The target is an FMN-binding domain protein from Segatella buccae. Its site combines loops with a helical surface, mixing hydrophobic side chains with charges of both signs.

Target sequence: MKGIKYLAAASMVAAAVVFMSASDSSISQSGDTTVVNTTLIGKNIRGFKGQTPVKIFIKDNKVVKVEALDNKETPKFFNRAKAVLAEFSGKSVSKADKMKVDGVSGATYSSKALIENVQTGLKYYKEQAKK

The binder is an antibody Fv, which starts as: VH: QVQLVQSGAEVKKPGASVKVSCKAFGYTFTDYSIHWVRQAPGQGLEWVGWIFPKFEPPRYAQKFQGRVTMTRDTSISTAYMELSRLRSDDTAVYYCARENKDVYNSFDSWGQGTMVTVSS VL: DIQMTQSPSSVSASVGDRVTIACQASQYIADRVNWYQQRPGKAPQLLIYKADNLQSGVPSRFSGSGSGTDFTLTINSLQPEDFATYYCQQSLGEPTTFGGGTKLEIK

Modelled complex:
């Protein structure tokens, strides 16, 4: 069986840790990039109609990009809300985890949920790197 | 000084409704969410729901969905919570609380509480 | 919903003591824990947000720690005014939920 490997970006070489309860691990490696998927760890973070999970792409302890995953938010409002995700690109994980990001007026539920998903995912990444 | 001042105690019979007010002072009312939290006598804290004062509908805990209505009047910086079809287990102190602008679900200012007693 | 299990339910301590209160979440919540103090007959007051950040105006004898599922509130050098009930709150998910409380009684 192809095991799911835990990998930390610049701070460790992770070859041995497998999270058996998560064949769809919240943290994985795609090439030289660590990917955090907040579907599981952010399942209680609610936007306007439902969850707003994200994928966070991390290389060398910097956020490369953040992608919104499928959700039930109203597309017009969600497209405005997801502009907050660009604020994280290019930031070190430690700065991005702690920085203040304003929500989007008129899409407050969706944008606040996206910000919380990202920062929860970044905290998770930092904790896994310590292991 | 940030202050939230709530309406006075209420005594209600089962099946009635109650509307609690929460008037805000000392900050820009429309910049902050208001949450409602209740506490039954001798019990812990239970979140009821929240409202953002600008243009978006309120959100309620599933337990209260269909019985609670949260509104606001921005001209007088006042939030309201109405709970209908009251039962004896709705007897509690009801608090309004302001969410911190930058910290999700962090309640940095609280009203004094409104005791709602439901008895037959 | 995320369950918050708080322990102990009550504690008796003397002025000057160090008191530690624990809170466990039923799932991962990062550092999204707040702590509140509620004095008898009063509204709760925020002490600590995001696990270890002291709210403005709160005495430095209060501190918080933890991440993931296990969190603590510590009161160093207990004072008579610290007689109160303390609540943790998970602030990650909706609905936000509170621990059952810890009643601190002064011997």
């Amino acid at each position: 069986m192809k095991g799911i490997k835990y990998l930390a970006a610049a701070s460790m070489v992770a070859a041995a840790v497998v999270f058996m309860s998560a064949s769809d691990s919240s943290i994985s490696q795609s090439g030289d990039t660590t990917v955090v998927n907040t579907t599981l760890i952010g399942k209680n973070i609610r936007g306007f109609k439902g969850q707003t999970p994200v994928k966070i792409f991390i290389k060398d302890n910097k956020v490369v990009k953040v992608e919104a995953l499928d959700n039930k938010e109203t597309p017009k409002f969600f497209n405005r809300a997801k502009a907050v995700l660009a604020e994280f690109s290019g930031k070190s994980v430690s700065k991005a985890d702690k920085m203040k990001v304003d929500g989007v007026s008129g899409a407050t539920y969706s944008s606040k949920a996206l910000i919380e998903n990202v920062q929860t995912g970044l905290k998770y990444y930092k904790e896994q790197a310590k292991k | 000084q940030v202050q939230l001042v709530q309406s006075g105690a209420e005594v209600k019979k089962p099946g009635a409704s109650v509307k609690v007010s929460c008037k805000a002072f000392g900050y820009t009312f429309t910049d902050y969410s208001i949450h409602w939290v209740r506490q039954a006598p001798g019990q812990g804290l239970e979140w009821v729901g929240w409202i953002f004062p600008k243009f978006e509908p309120p959100r309620y805990a599933q337990k209260f969905q269909g019985r609670v209505t949260m509104t606001r009047d921005t001209s007088i910086s006042t939030a309201y919570m109405e709970l209908s079809r009251l039962r004896s287990d709705d007897t509690a102190v009801y608090y309004c609380a302001r969410e911190n602008k930058d910290v999700y679900n962090s309640f940095d200012s609280w009203g004094q509480g409104t005791m709602v007693t439901v008895s037959s | 919903d995320i369950q918050m299990t708080q322990s102990p339910s009550s504690v008796s301590a003397s002025v000057g003591d160090r008191v530690t209160i624990a809170c466990q979440a039923s799932q991962y919540i990062a550092d999204r824990v707040n702590w509140y103090q509620q004095r008898p007959g009063k509204a709760p007051q925020l002490l600590i947000y995001k696990a270890d950040n002291l709210q403005s105006g709160v005495p430095s004898r209060f501190s918080g720690s933890g991440s993931g599922t296990d969190f603590t509130l510590t009161i160093n050098s207990l004072q008579p005014e610290d007689f109160a009930t303390y609540y943790c709150q998970q602030s990650l998910g909706e609905p936000t939920t509170f621990g059952g409380g810890t009643k601190l009684e002064i011997k």

Residues are numbered sequentially along each chain, not by an antibody scheme, and binder residues are marked heavy or light. Each variant is compared with the parent sequence, the best design up to that point. The structures and binding outcomes are all predictions, with no measurement behind them.

## Light G93A

What does one added methyl group do in CDR-L3? Light G93A is expected to be a far weaker binder. The glycine only grazes target N44 and I45, and with alanine the antibody cannot be placed reliably on the target. The loop may need glycine's backbone freedom, though there are no new contacts to confirm this.

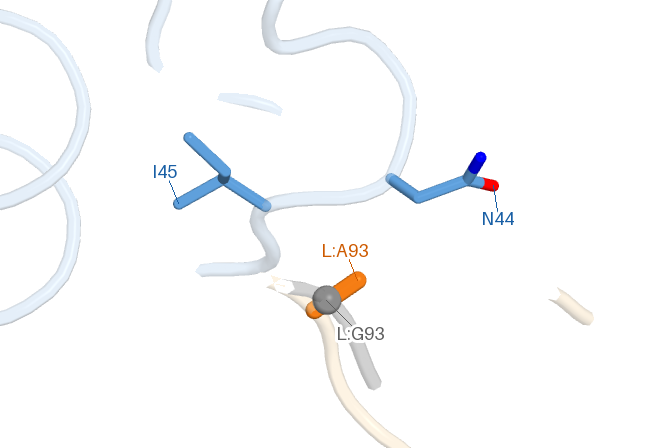
Light G93A, with the old residue in gray, the new one in orange, and target N44 and I45 in blue. Each close-up shows one of several predicted models, with close polar atoms joined by dashes; the text goes by what most predictions agree on, which may be fewer bonds.

## Heavy P58Y

How does tyrosine fare in place of a CDR-H2 proline? With heavy P58Y, the modelled interaction gets weaker. The proline brushes target Y109, while the tyrosine finds no lasting partner. Heavy S33 gains a hydrogen bond to Y109, but heavy E56 and P57 lose theirs to target T108 and Y109, respectively. Proline's rigidity probably holds these neighbours in place.

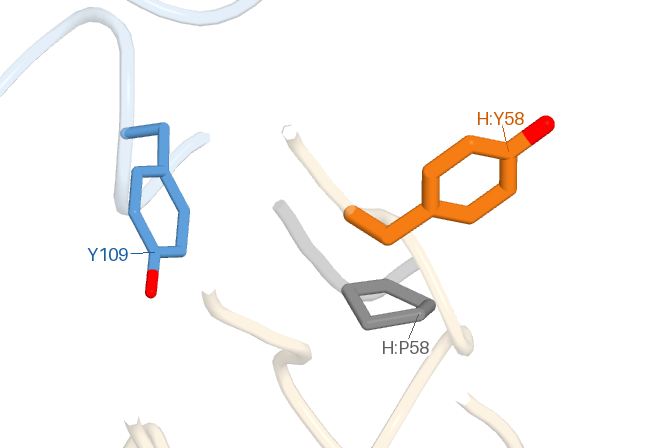
Heavy P58Y beside target Y109.

## Light A30D

What if a CDR-L1 alanine becomes an acid? Light A30D is strongly disfavored by the calculation. Alanine rests against target K123, so aspartate might seem to offer a salt bridge, yet no dependable bound arrangement emerges. The space may be too tight for a charged group, or too near target E127.

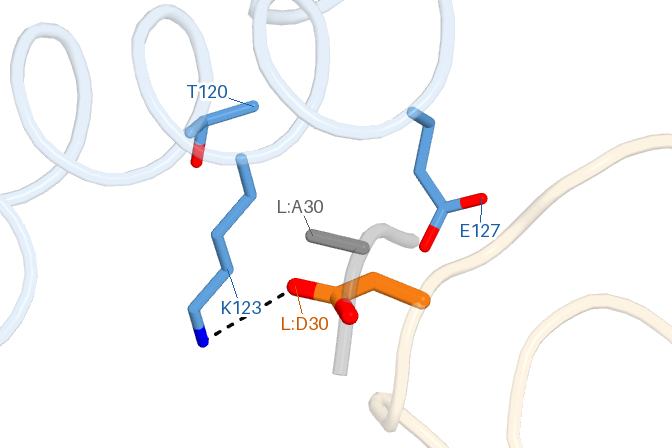
Light A30D with target T120, K123 and E127.

## Light S91D

And an aspartate in CDR-L3? Light S91D is expected to be a weaker binder. Serine lies just within reach of target E116, whereas aspartate makes no consistent contact, and light R32 and L92 both stop packing against E116. Repulsion between the two acids is a plausible cause.

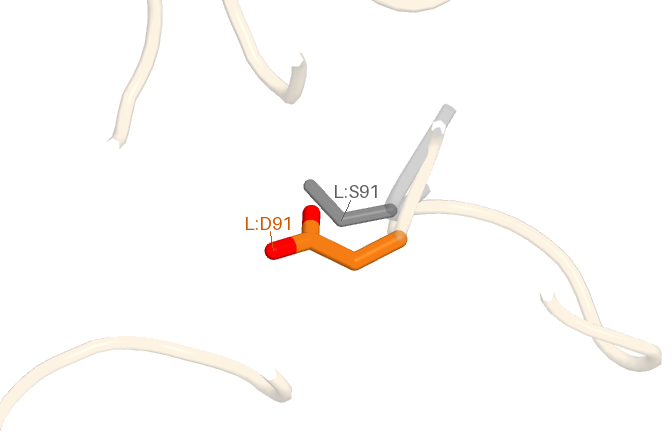
Close-up of light S91D.

## Heavy R59F

What follows when a CDR-H2 arginine gives way to an aromatic ring? Heavy R59F makes the modelled interaction much weaker. Both side chains lie against target Y109. Phenylalanine removes a positive charge close to target R46, but also the hydrogen bond to the backbone of target G47. That bond appears to be worth more than relief from the repulsion.

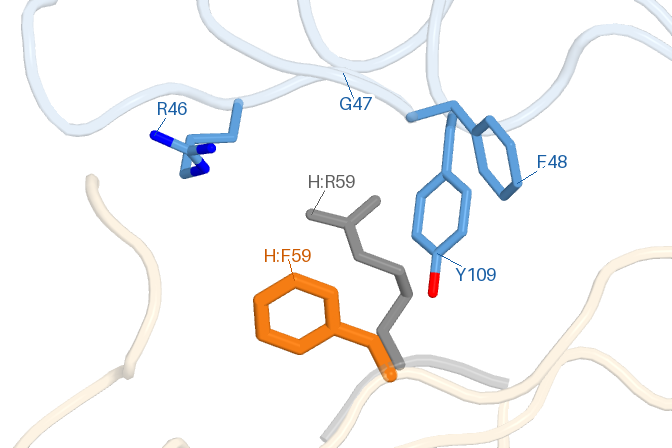
Heavy R59F among target R46, G47, F48 and Y109.

## Light L92M

Does it matter which hydrophobic side chain CDR-L3 presents? It does: light L92M is disfavored by the calculation. Leucine touches target I45, E116 and T120, and methionine keeps I45 and T120 but loses E116. The branched leucine may fill this space better than a flexible, unbranched chain.

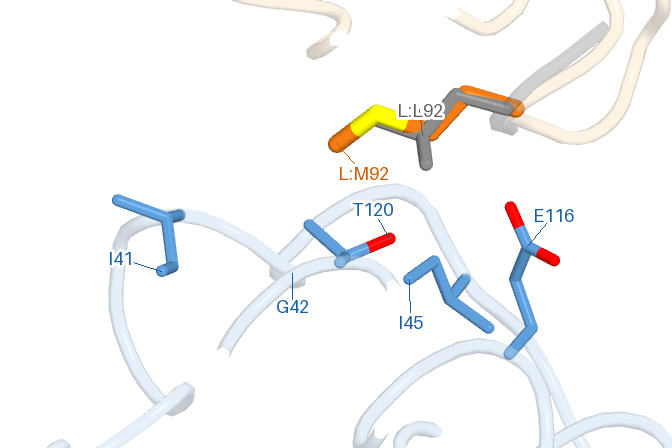
Light L92M with target I41, G42, I45, E116 and T120.

## Heavy D102N

What happens when a CDR-H3 acid becomes its amide? Heavy D102N is expected to be a stronger binder, and the change enters the parent sequence. The aspartate forms a salt bridge with target K100 but sits near the target's own D102. Asparagine gives up the bridge, still leans on K100, and hydrogen-bonds to target D102 and the backbone of target V101. Turning a repulsion into a hydrogen bond seems to repay the lost charge pair.

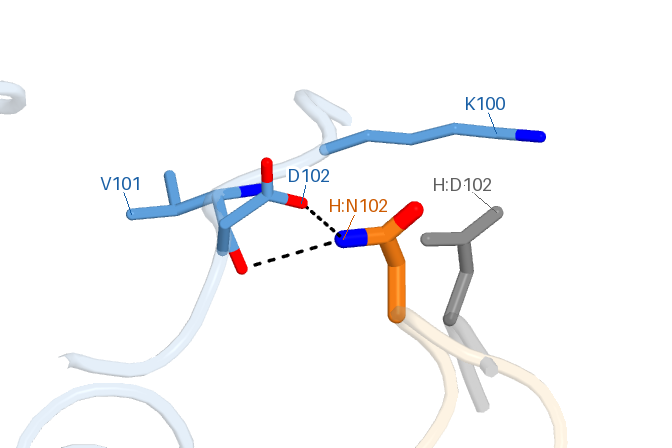
Heavy D102N next to target K100, V101 and D102.

## Light Q27Y

How does tyrosine compare with glutamine in CDR-L1? The calculation favors light Q27Y, which is carried forward alongside heavy D102N. Glutamine hydrogen-bonds to target N44. Tyrosine instead bonds to the backbone of target L40 and lies against L40 and K43. Although a hydrogen bond from heavy S33 to target K112 disappears, the ring's added packing probably outweighs it.

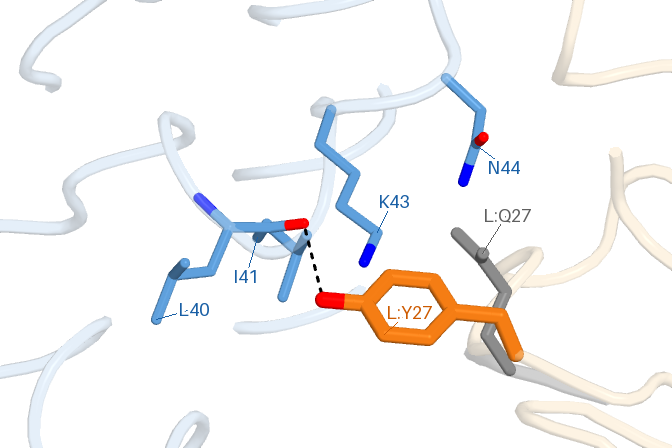
Light Q27Y with target L40, I41, K43 and N44, the old binder laid onto the new pose.

## Light Y28K

Next door in CDR-L1, what does lysine do in place of tyrosine? The modelled interaction gets far weaker with light Y28K. Tyrosine nestles against target I41, Y124 and E127 and hydrogen-bonds to E127, while lysine merely skims I41. New contacts from heavy K54 and Y104 do not compensate, which suggests that the ring is a main anchor.

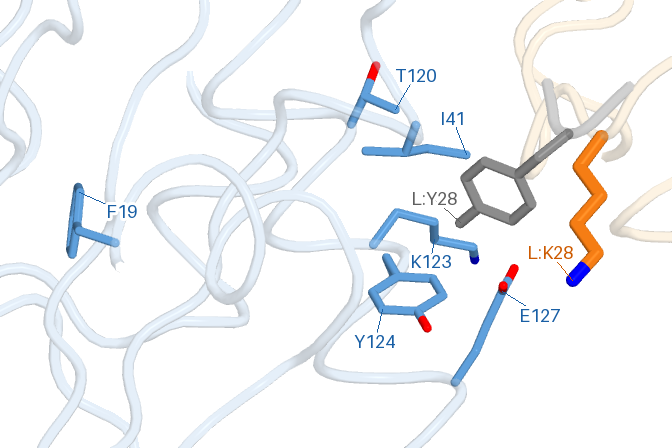
Light Y28K with target F19, I41, T120, K123, Y124 and E127.

## Light G93H

Back at the CDR-L3 glycine, what about a larger, polar residue? Light G93H is disfavored by the calculation. Histidine adds packing against target G42 and N44 and a hydrogen bond to the N44 backbone, and light E94 gains a salt bridge with target R46. Light I2 loses its contact with N44, but the contacts alone hardly explain the result. As with alanine, a side chain here may strain the loop.

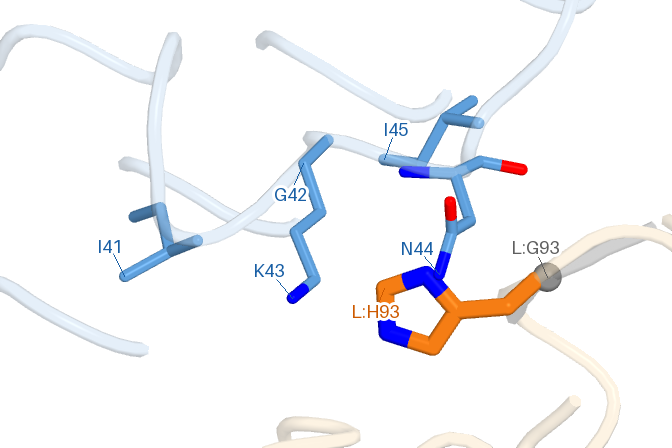
Light G93H along target I41, G42, K43, N44 and I45.

## Light Y27H

What if the newly acquired CDR-L1 tyrosine becomes a smaller ring? Light Y27H is expected to bind more weakly. The hydrogen bond to target L40 and the packing against L40 and K43 give way to glancing contact with target K43 and N44. Histidine, like the earlier glutamine, seems to lack the reach.

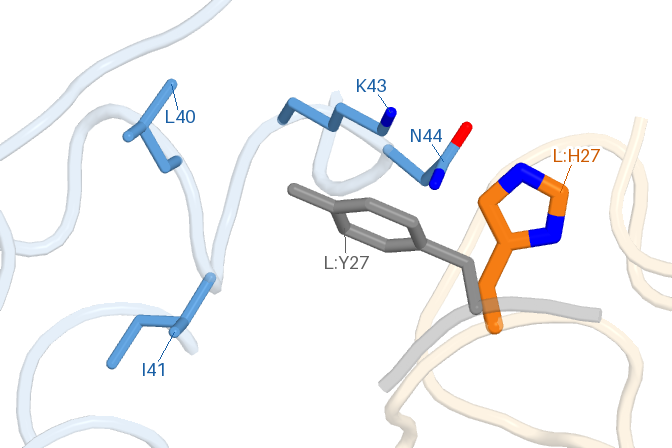
Light Y27H near target L40, I41, K43 and N44.

## Light D31Y

How does CDR-L1 take a further tyrosine, this time replacing an acid? The calculation heavily disfavors light D31Y. In the parent sequence, aspartate forms a salt bridge with target K123. Tyrosine still touches K123 and hydrogen-bonds to the backbone of target D97, but cannot pair with the lysine's charge. That loss probably matters, though light L92 and heavy E56 also give up contacts.

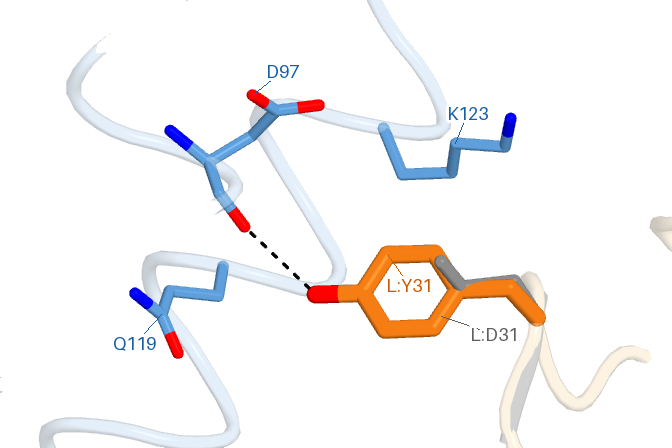
Light D31Y with target D97, Q119 and K123.

## Light R32H

What does histidine do in place of the CDR-L1 arginine? With light R32H, the modelled interaction gets weaker. A salt bridge with target E116 becomes a hydrogen bond to the same residue. Shorter and mostly uncharged, histidine is presumably a poorer partner for this glutamate.

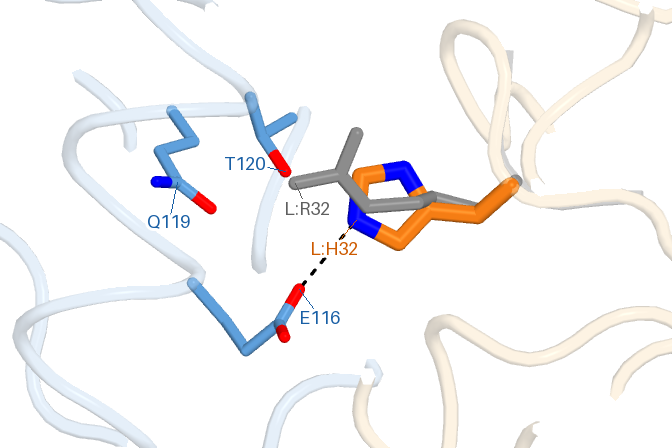
Light R32H facing target E116, Q119 and T120.

## Heavy K54Q

Does the charge on a CDR-H2 lysine count? Heavy K54Q leaves the modelled interaction about the same, and the parent sequence keeps its lysine. Neither side chain stays in contact with the target, which likely explains the indifference. Light R32 picks up a hydrogen bond to target Q119, with no clear benefit.

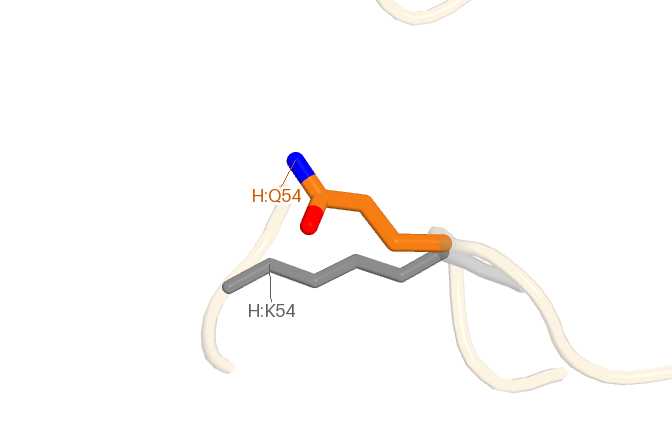
Close-up of heavy K54Q.

## Heavy E56H

What about exchanging the nearby CDR-H2 glutamate for histidine? Heavy E56H is expected to be a weaker binder. Glutamate hydrogen-bonds to the backbone of target A107, T108 and Y109. Histidine covers the same stretch and keeps a separate bond to T108, but loses the backbone bonds, and a new salt bridge from light E94 to target R46 does not make up the difference. A carboxylate probably suits this run of backbone amides better.

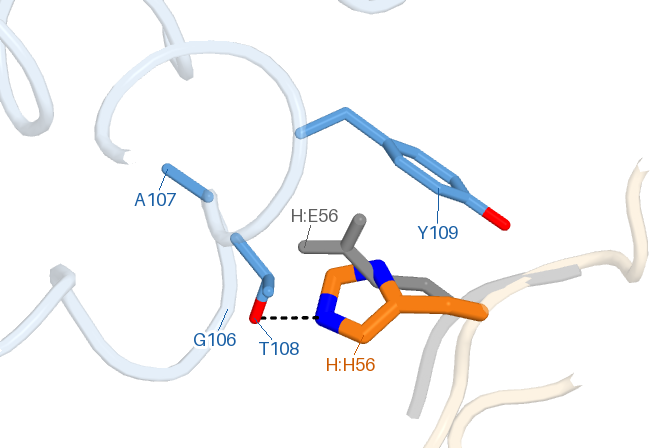
Heavy E56H against target G106, A107, T108 and Y109.

## Heavy F52V

What comes of shrinking a CDR-H2 phenylalanine to valine? The modelled interaction gets stronger, and heavy F52V joins the parent sequence. Phenylalanine touches only target T108, whereas valine meets Y109 as well. Heavy W50 now reaches target K112, and light Y28 and A30 reach target T120, although heavy E56 and light L92 shed some contacts. Less bulk may let the two surfaces settle together differently.

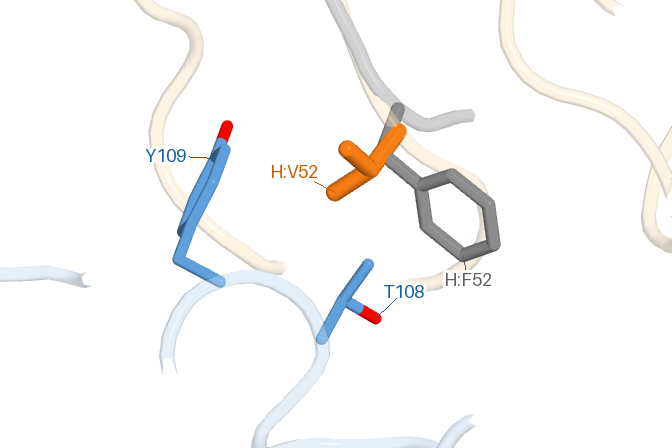
Heavy F52V beside target T108 and Y109.

## What the target wants

The best design combines heavy F52V/D102N with light Q27Y and is expected to be a far stronger binder than the start, with a confidently predicted interface.

Its sequence is: VH: QVQLVQSGAEVKKPGASVKVSCKAFGYTFTDYSIHWVRQAPGQGLEWVGWIVPKFEPPRYAQKFQGRVTMTRDTSISTAYMELSRLRSDDTAVYYCARENKNVYNSFDSWGQGTMVTVSS VL: DIQMTQSPSSVSASVGDRVTIACQASYYIADRVNWYQQRPGKAPQLLIYKADNLQSGVPSRFSGSGSGTDFTLTINSLQPEDFATYYCQQSLGEPTTFGGGTKLEIK

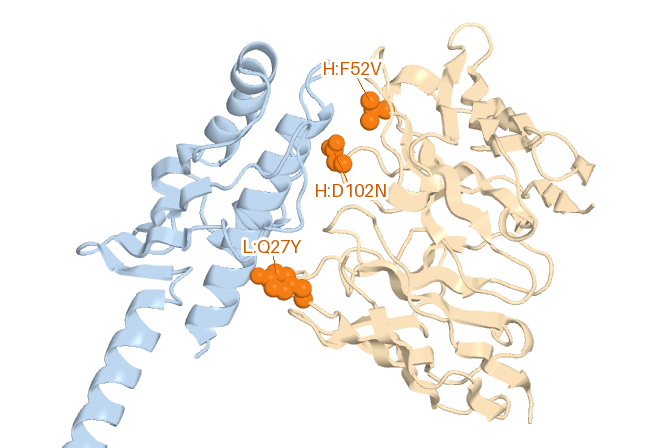
The whole final complex, with the target in pale blue, the binder in pale orange, and the side chains of heavy F52V/D102N and light Q27Y as orange spheres.

On the light chain, the predictions favor tyrosines at 27 and 28, the first reaching target L40 and K43, the second lying against target I41, T120, Y124 and E127. They favor a small alanine at light 30 and an acid at light 31 beside target K123, and arginine at light 32 opposite target E116. In CDR-L3, they prefer a branched leucine at 92 against target I45, and glycine at 93, next to the backbone hydrogen bond between light E94 and target N44.

On the heavy chain, CDR-H2 carries the contact around target T108 and Y109. The favored design pairs heavy W50 with a compact valine at 52, uses heavy E56 and R59 to hydrogen-bond to the target backbone, and keeps the prolines between them. At heavy 102, where target K100 and D102 present opposite charges, a neutral amide is preferred to an acid.

The calculation disfavors aspartate at light 30 or 91, alanine or histidine at light 93, lysine at light 28, and rings in place of the charged residues that make salt bridges or backbone hydrogen bonds. Extra bulk or extra contacts do not reliably strengthen the predicted binding, which favors side chains that match the local charge and shape while appearing to leave their loops undisturbed.